# Reading the interface of a minibinder against a CsgD family regulator

The surface covered here is a largely nonpolar stretch of helix, bordered by loops and strands that carry charged side chains. It belongs to a DNA-binding CsgD family transcriptional regulator from Cellulomonas, and the binder was a 65-residue, three-helix miniprotein.

Target sequence: MGADQRRTTVVALPGSIVAAAVSAGLGTGGWDVLDVRAERVGPDALHGPCVVVVEDDDGAARLRLPPGVPLHGTVALGTVRSADVLRHLQERGAAVLNQGAPLVPLLRLVDRRLHSPAGPPAGTELGRRHQEVLDLDRLTPAEHAVLRAMVAGIPAARIAERRHLSLHTVRSHIKSVLAKLQVTSQLEAVAVAHRSLPAAWLALAAVTFTSSGEDAPARTGEQ

Starting binder: MSKKMLKLFKAIRELQELIQGDVTPEEREYFKKQRQFYAMQLIPKLDKNGMSLNSFERFARKKLK

Folding the sequences together gives this model.
């Protein structure tokens, strides 16, 4: 590979399917990928652009990183099953992305975040982010769906149409979301989502309401 | 999900384990080039179908055991 290629590290448990796809995708996007097994990762790997895959292939959040190292250049991938681990990594500066997003939008978000890492968190900002994550965890699945639609910029009447709910019901969900997030406007709720949810979750919101135009799989999906 | 997609992914997964393991720098670069070749074929298929990694992971795990 050429010497001027940007390098990123991908850290994962052995045999990770997600890591294989992420490393391969970043490689096609021009990254020089350094693939590292989680048990071999040292603090030096975390100083530059880094992706960490939190779960093994069975969905267990088994990843362990060196303690005390800031993760401002790191993107952490996982699912809701890893929420506690992802929250701890986010508190250390990592951007957190839901690996359940469609692959190409997910890779685009990873690439963008690796090119523009966040600065170190302020103490007050860290406390605010933690509280916002806790508030978001209290949302019901219906309230999460409504928040996703708000992030995508979908008006309440359109949300009601697509979810086959009355406008009154959608407005009730919106009110509940605002109350749980301790904000007073939809714009503030969207800001909370942008600060405290991973970019992949936000990309999933966009994909759900823009790419298909059809009903969400709720009508045809399993439990 | 096609038989070809599963074969491409199996190749990528096997290459990933080699790349992460104890190989020479020359071997690692060779395996990374092969991974990229297969990824350029697989990723557009996943994108065209709108598939998430979780959906493909669960299907692949059942079929590749």
């Amino acid at each position: 590979m050429g010497a001027d290629q940007r390098r990123t590290t991908v850290v994962a448990l052995p045999g990770s399917i997600v890591a294989a796809a992420v490393s391969a995708g970043l490689g096609t996007g021009g990254w020089d990928v350094l693939d590292v097994r989680a048990e071999r990762v040292g603090p030096d790997a975390l100083h530059g652009p880094c992706v960490v895959v939190v779960e093994d292939d069975d969905g267990a959040a088994r990843l362990r990183l060196p303690p005390g190292v800031p993760l401002h250049g790191t993107v952490a991938l996982g699912t809701v099953r890893s929420a506690d681990v992802l929250r701890h990594l986010q508190e250390r500066g990592a951007a957190v992305l839901n690996q359940g997003a469609p692959l190409v939008p997910l890779l685009r978000l990873v690439d963008r975040r690796l090119h523009s890492p966040a600065g170190p968190p302020a103490g007050t900002e860290l406390g605010r982010r933690h509280q916002e994550v806790l508030d978001l965890d209290r949302l019901t699945p219906a309230e999460h769906a409504v928040l996703r639609a708000m992030v995508a910029g979908i008006p309440a009447a359109r949300i009601a149409e697509r979810r086959h709910l009355s406008l009154h019901t959608v407005r009730s969900h919106i009110k509940s979301v605002l109350a749980k997030l301790q904000v007073t406007s939809q714009l503030e709720a969207v800001a909370v989502a942008h600060r405290s949810l991973p970019a992949a979750w936000l990309a999933l919101a966009a994909v759900t309401f823009t790419s298909s135009g059809e009903d969400a799989p709720a009508r045809t999906g399993e439990q | 999900m096609s038989k070809k997609m599963l074969k491409l992914f199996k190749a990528i997964r096997e290459l990933q384990e080699l790349i992460q393991g104890d190989v020479t720098p020359e071997e690692r670069e060779y395996f990374k080039k092969q991974r990229q070749f297969y990824a350029m074929q697989l990723i557009p298929k996943l994108d065209k179908n709108g598939m998430s990694l979780n959906s493909f992971e669960r299907f692949a795990r059942k079929k590749l055991k």

All structures and outcomes were computed, and none was checked by experiment. Each mutant was built on the template, meaning the best design so far, and compared with it. Substitutions always refer to the binder.

## 1. R35Y, M40S, R58Y

Binder R35 lay against target S23 and A24 and formed a salt bridge with target D35. Binder M40 touched target T28, and binder R58 sat near target R81.

Predicted affinity fell far below the template's. No reliable pose emerged; losing the salt bridge was one possible cause.

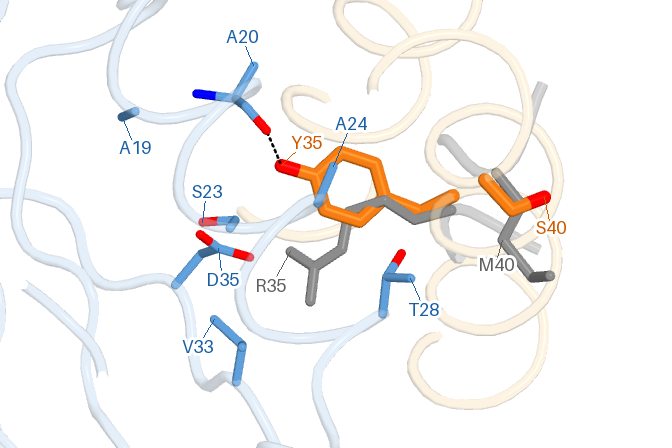
R35Y and M40S near target S23, A24, T28 and D35, with old side chains gray, new ones orange and target residues blue. The close-ups each come from a single predicted structure, whose polar contacts are dashed; a bond that most other predictions lack is treated as absent in the text.

## 2. G21D, R35Q, S52M

Binder G21 grazed target R37, binder S52 skirted the target's G100–L103 stretch, and binder R35 paired with target D35.

The mutant was marked as a much poorer predicted binder. It could not be placed confidently. Glutamine, like tyrosine, lacks arginine's charge, though either loop substitution could also have contributed.

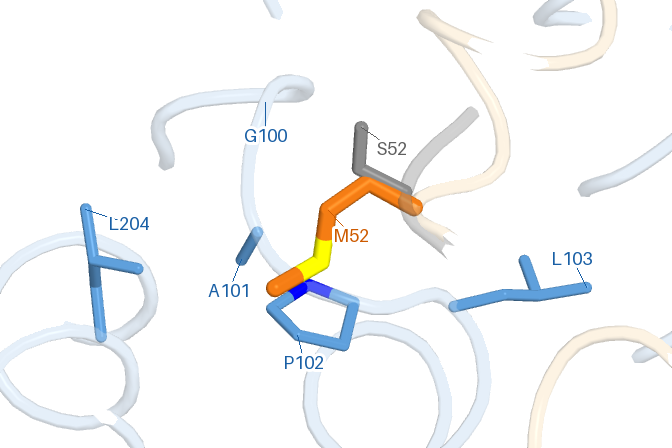
S52M laid onto the earlier pose, beside target G100 to L103.

## 3. E29Y, M51V

Binder E29 sat near the like-charged target D32, and binder M51 only brushed target P102 and L103.

With these substitutions, the modelled complex was about as tight as before, and the template stayed. Neither new residue made a lasting contact, suggesting that both positions were peripheral.

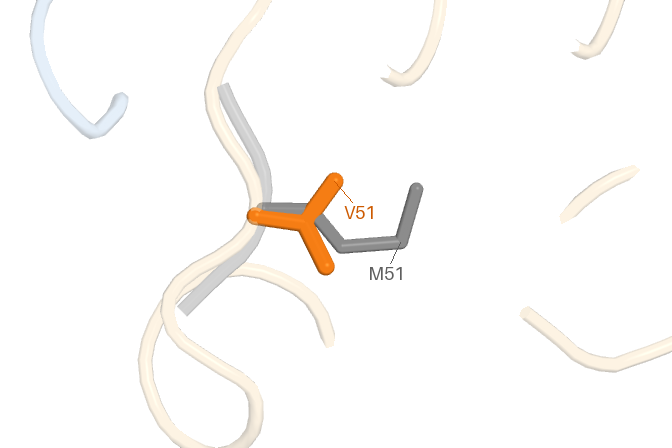
M51V, with no target residue close enough to draw.

## 4. R13Q, Q16E, Q36R

Binder R13 touched target I17 and paired with target D57. Binder Q16 touched target A20 and hydrogen-bonded to target D35, while binder Q36 rested on target T28.

The mutant was expected to bind far less tightly, and its placement was uncertain. Removing a salt bridge and putting a carboxylate beside target D35 may both have hurt.

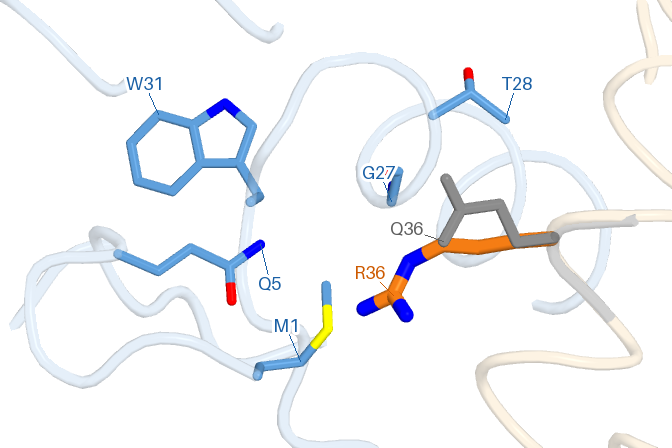
Q36R laid onto the earlier pose, near target G27, T28 and W31.

## 5. F9L, L53I, R58I

Binder F9 packed against target I17 and binder L53 against target L103. Binder R58 lay near another positive charge, target R81.

Predicted affinity rose, and this mutant became the template. Binder L9 kept its contact, binder I53 reached target V18 and A21 as well as L103, and binder I58 made no lasting contact. Broader nonpolar packing and relief of repulsion were both plausible reasons.

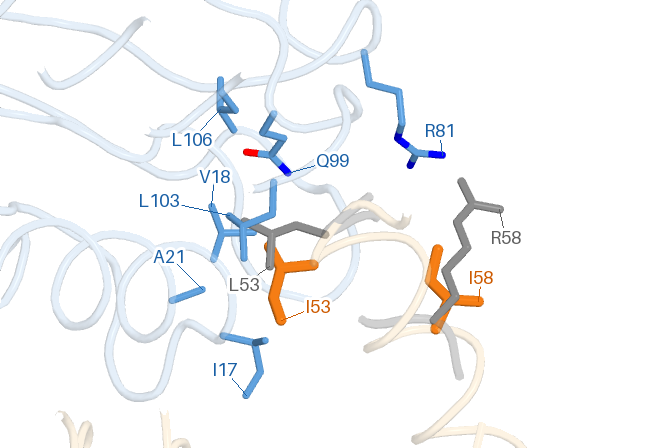
L53I and R58I with target V18, A21, R81 and L103.

## 6. S52T, I53L

Binder S52 rested on target G100, and binder I53 on target V18, A21 and L103.

This pair yielded a weaker predicted binder and was dropped. Binder T52 added target A101, while binder L53 traded target A21 for L106. Binder N54 lost its hydrogen bond to target Q99. Leucine branches farther from the backbone than isoleucine and may have fitted less well.

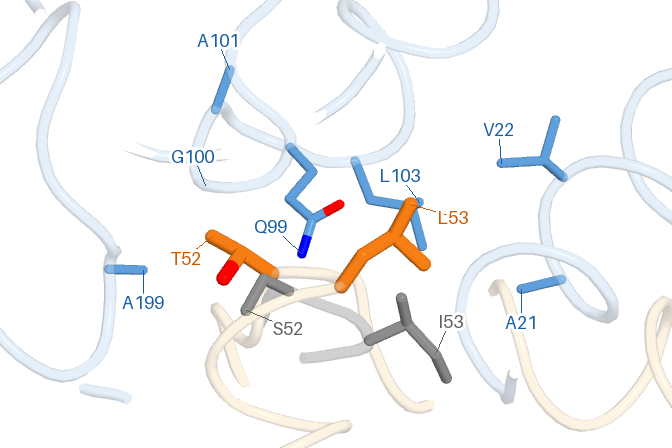
I53L and S52T near target A21, G100, A101 and L103, with the old binder laid onto the new pose.

## 7. Q16K, K32M

Binder Q16 touched target A20 and hydrogen-bonded to target D35. Binder K32 paired with target D32 and bonded to the backbone of target V33.

Once these were introduced, the modelled complex was tighter, and both were carried forward. Binder K16 packed against target A19, A20 and D35, forming a salt bridge with the aspartate. Binder M32 made only glancing contact, so the old lysine's bonds were apparently dispensable.

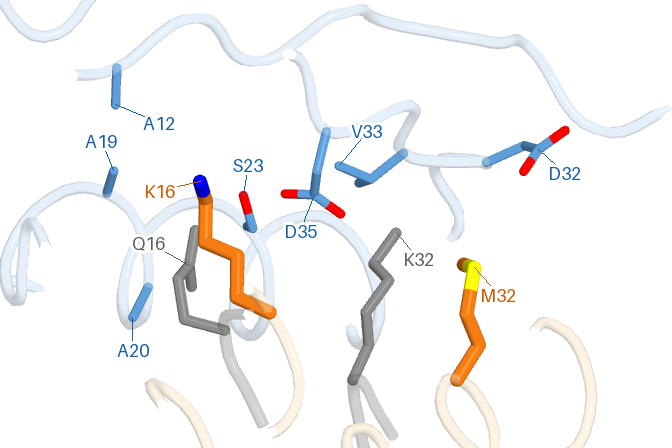
Q16K and K32M with target A19, A20, D32, V33 and D35.

## 8. I12V, R61A

Binder I12 covered target A20 and A24. Binder R61 lay against target D57 and D58, pairing with the latter.

The substitutions were predicted to loosen binding greatly, and no dependable pose remained. Both shortened a contacting side chain, so lost packing or lost charge pairing could have been responsible.

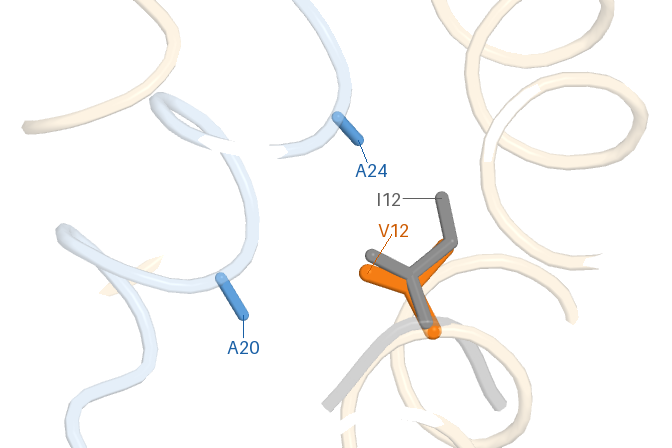
I12V laid onto the earlier pose, beside target A20 and A24.

## 9. D47E, I53V, E57I

Binder D47 touched target V104, and binder I53 contacted target I17, V18, A21 and L103. Binder E57 touched target V18 and paired with target R81, but also lay near target E55 and D57.

Computed affinity stood far below the template's, without a trustworthy pose. Valine may have underfilled the nonpolar patch, although the salt bridge was removed too.

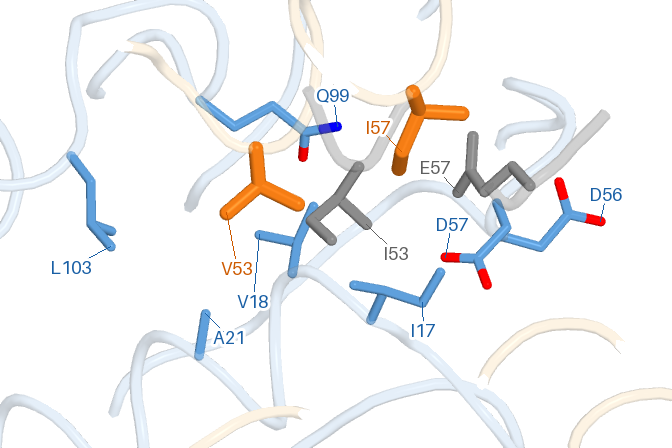
I53V and E57I among target I17, V18, A21, D57 and L103.

## 10. L9Y, K16Q, A39V

Binder L9 touched target I17, binder K16 paired with target D35, and binder A39 rested on target A24.

The result was a far better predicted binder, which became the template. Binder Y9 stayed on target I17, and binder Q16 hydrogen-bonded to target D35 while touching target G15 and A20. Binder V39 covered target A21 and A24, whose small side chains probably left room for it. No substitution could be credited alone, but a positive charge at position 16 was evidently unnecessary.

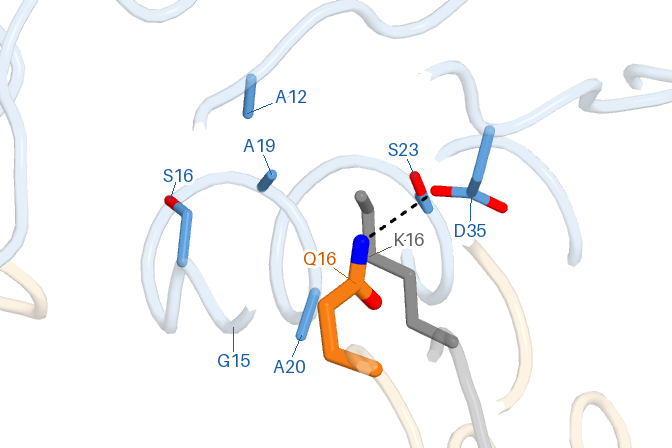
K16Q with target G15, A20 and D35.

## 11. Q16H, I43F, I53Y

Binder Q16 bonded to target D35, binder I43 touched target L103, and binder I53 spanned target I17, V18, A21 and L103.

The modelled complex was much weaker. Binder H16 touched target D35 without hydrogen bonding, binder F43 added target A21, and binder Y53 retained only target V18. The aromatic rings may have been too bulky for this patch.

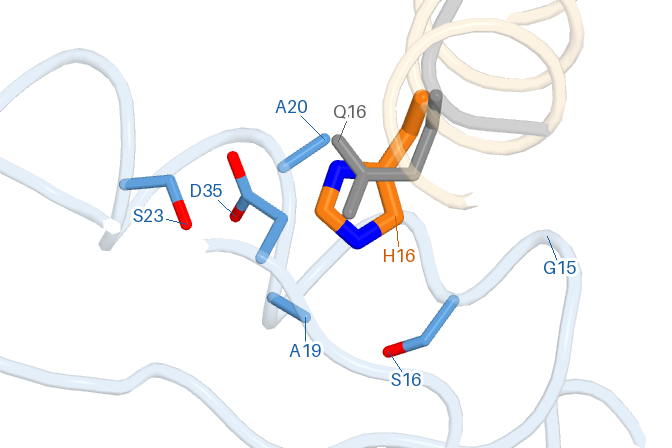
Q16H near target A19, A20 and D35.

## 12. S52T, S55E

Binder S52 lay on target G100, while binder S55 had no persistent partner.

The mutant was expected to bind about as tightly, so the template was kept. Binder T52 again added target A101, and binder E55 found no partner. Threonine's apparent tolerance here pointed toward I53L as the liability in mutant 6.

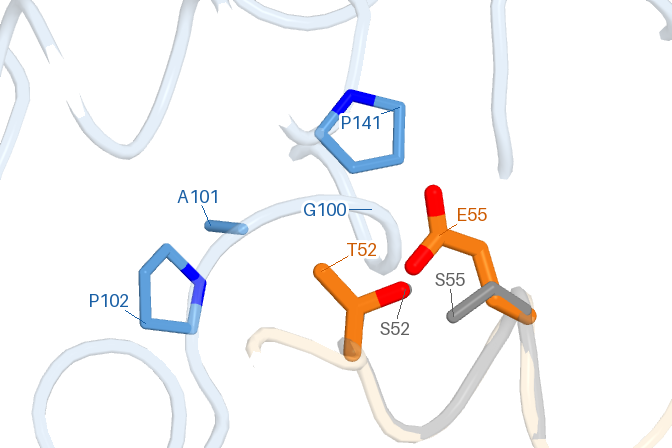
S52T and S55E near target G100, A101 and P102, with the old binder laid onto the new pose.

## 13. R35H, S55L, I58D

Binder R35 touched target A20 and paired with target D35. Binder S55 and I58 had no lasting contacts.

Predicted affinity dropped far below the template's. The pose shifted, leaving binder H35 on target G15, while the other new residues remained unengaged. Every replacement of binder R35 had now accompanied a large predicted loss, suggesting that its salt bridge helped position the binder.

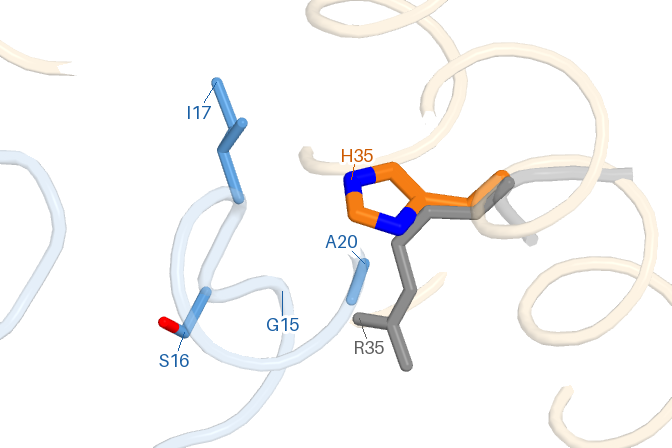
R35H near target G15 and A20, with the old binder laid onto the new pose.

## 14. R13D, Q36R, R61Q

Binder R13 bonded to the backbone of target G15 and paired with target D57. Binder Q36 hydrogen-bonded to target T28, and binder R61 paired with target D57 and D58.

The set gave a poorer predicted binder. Binder D13 touched target I17, binder R36 bonded to the backbone of target G27, and binder Q61 hydrogen-bonded to target D57. These contacts probably could not replace the salt bridges to the acidic loop.

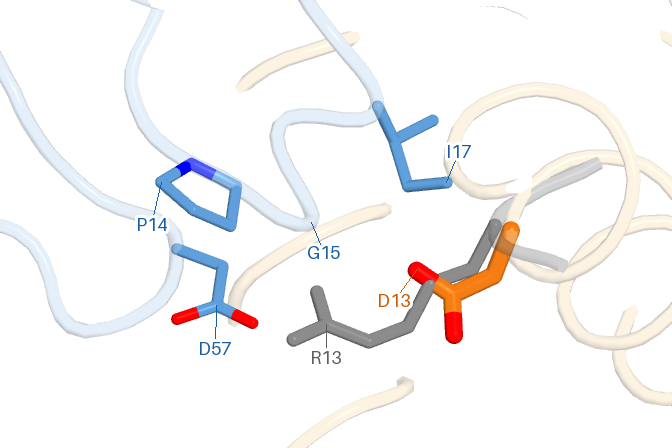
R13D with target G15, I17 and D57.

## 15. R13K, I19S, D22S

Binder R13 engaged target G15 and D57, binder I19 packed against target D35, and binder D22 paired with target R40.

With these in place, the computed complex was far weaker. The pose moved, and neither serine held a contact. Binder K13 kept the salt bridge but lost the backbone bond, hinting that arginine offered more than charge.

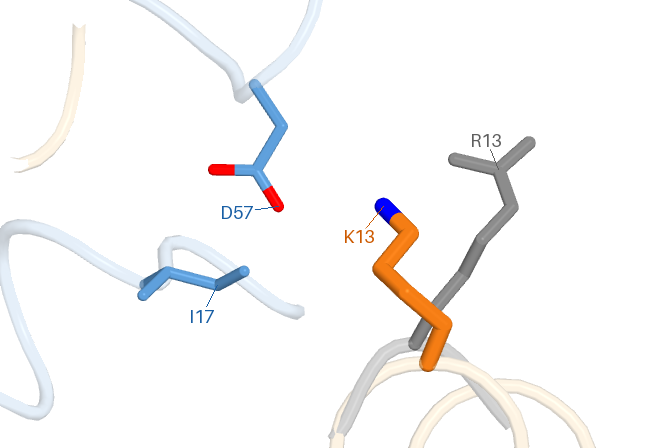
R13K near target I17 and D57, with the old binder laid onto the new pose.

## 16. Q20S, N54L

Binder Q20 hydrogen-bonded to the backbone of target L13 and G15 and touched target R37. Binder N54 hydrogen-bonded to target Q99.

The mutant was predicted to bind much less tightly. In a shifted pose, binder S20 only grazed target P14 and G15, and binder L54 lay on target G100. Serine was probably too short to bridge the loop, and leucine's side chain cannot hydrogen-bond.

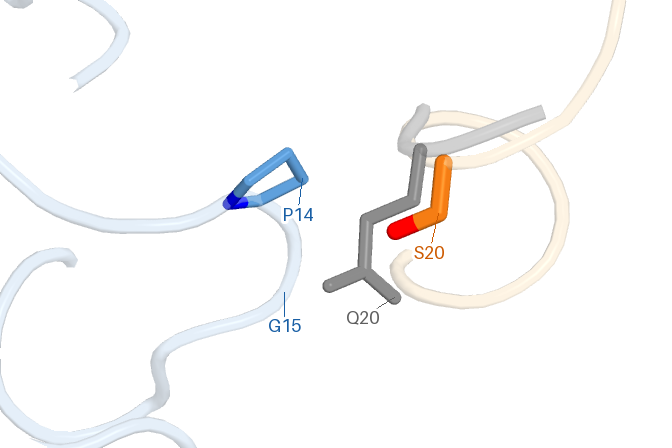
Q20S near target P14 and G15, with the old binder laid onto the new pose.

## What this target wants from a binder

The best design was mutant 10, predicted to bind far better than the start through a confidently modelled interface. It carried F9Y, K32M, A39V, L53I and R58I.

Final binder: MSKKMLKLYKAIRELQELIQGDVTPEEREYFMKQRQFYVMQLIPKLDKNGMSINSFEIFARKKLK

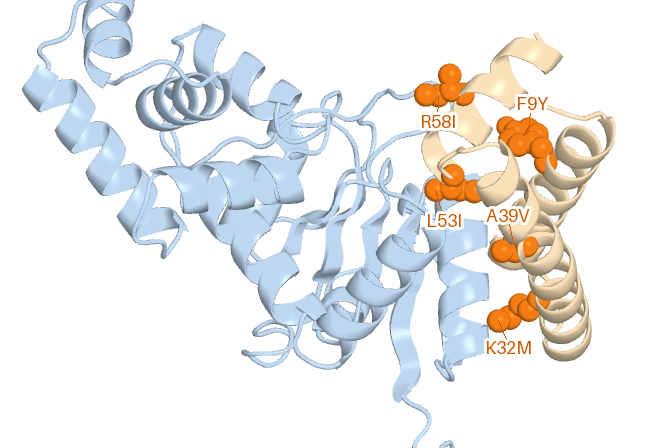
The final complex, with the target pale blue, the binder pale orange and side chains differing from the start as orange spheres.

Because substitutions came in groups, preferences at single positions remain inferences. The predictions favored a closely fitted nonpolar center: binder Y9 and I12 on target I17, binder V39 on target A21 and A24, binder I43 on target L103, and binder I53 across target I17, V18, A21 and L103.

Around that center, they favored arginines at binder positions 13 and 61 for the target's D57–D58 loop, and at 35 for target D35. Amides suited the hydrogen-bonding sites: binder Q16 for target D35, binder Q20 for the target's L13 and G15 backbone, and binder N54 for target Q99.

The predictions disfavored mutants that replaced those arginines, shortened contacting side chains, put an acid beside target D35, or placed leucine, valine or tyrosine at binder position 53.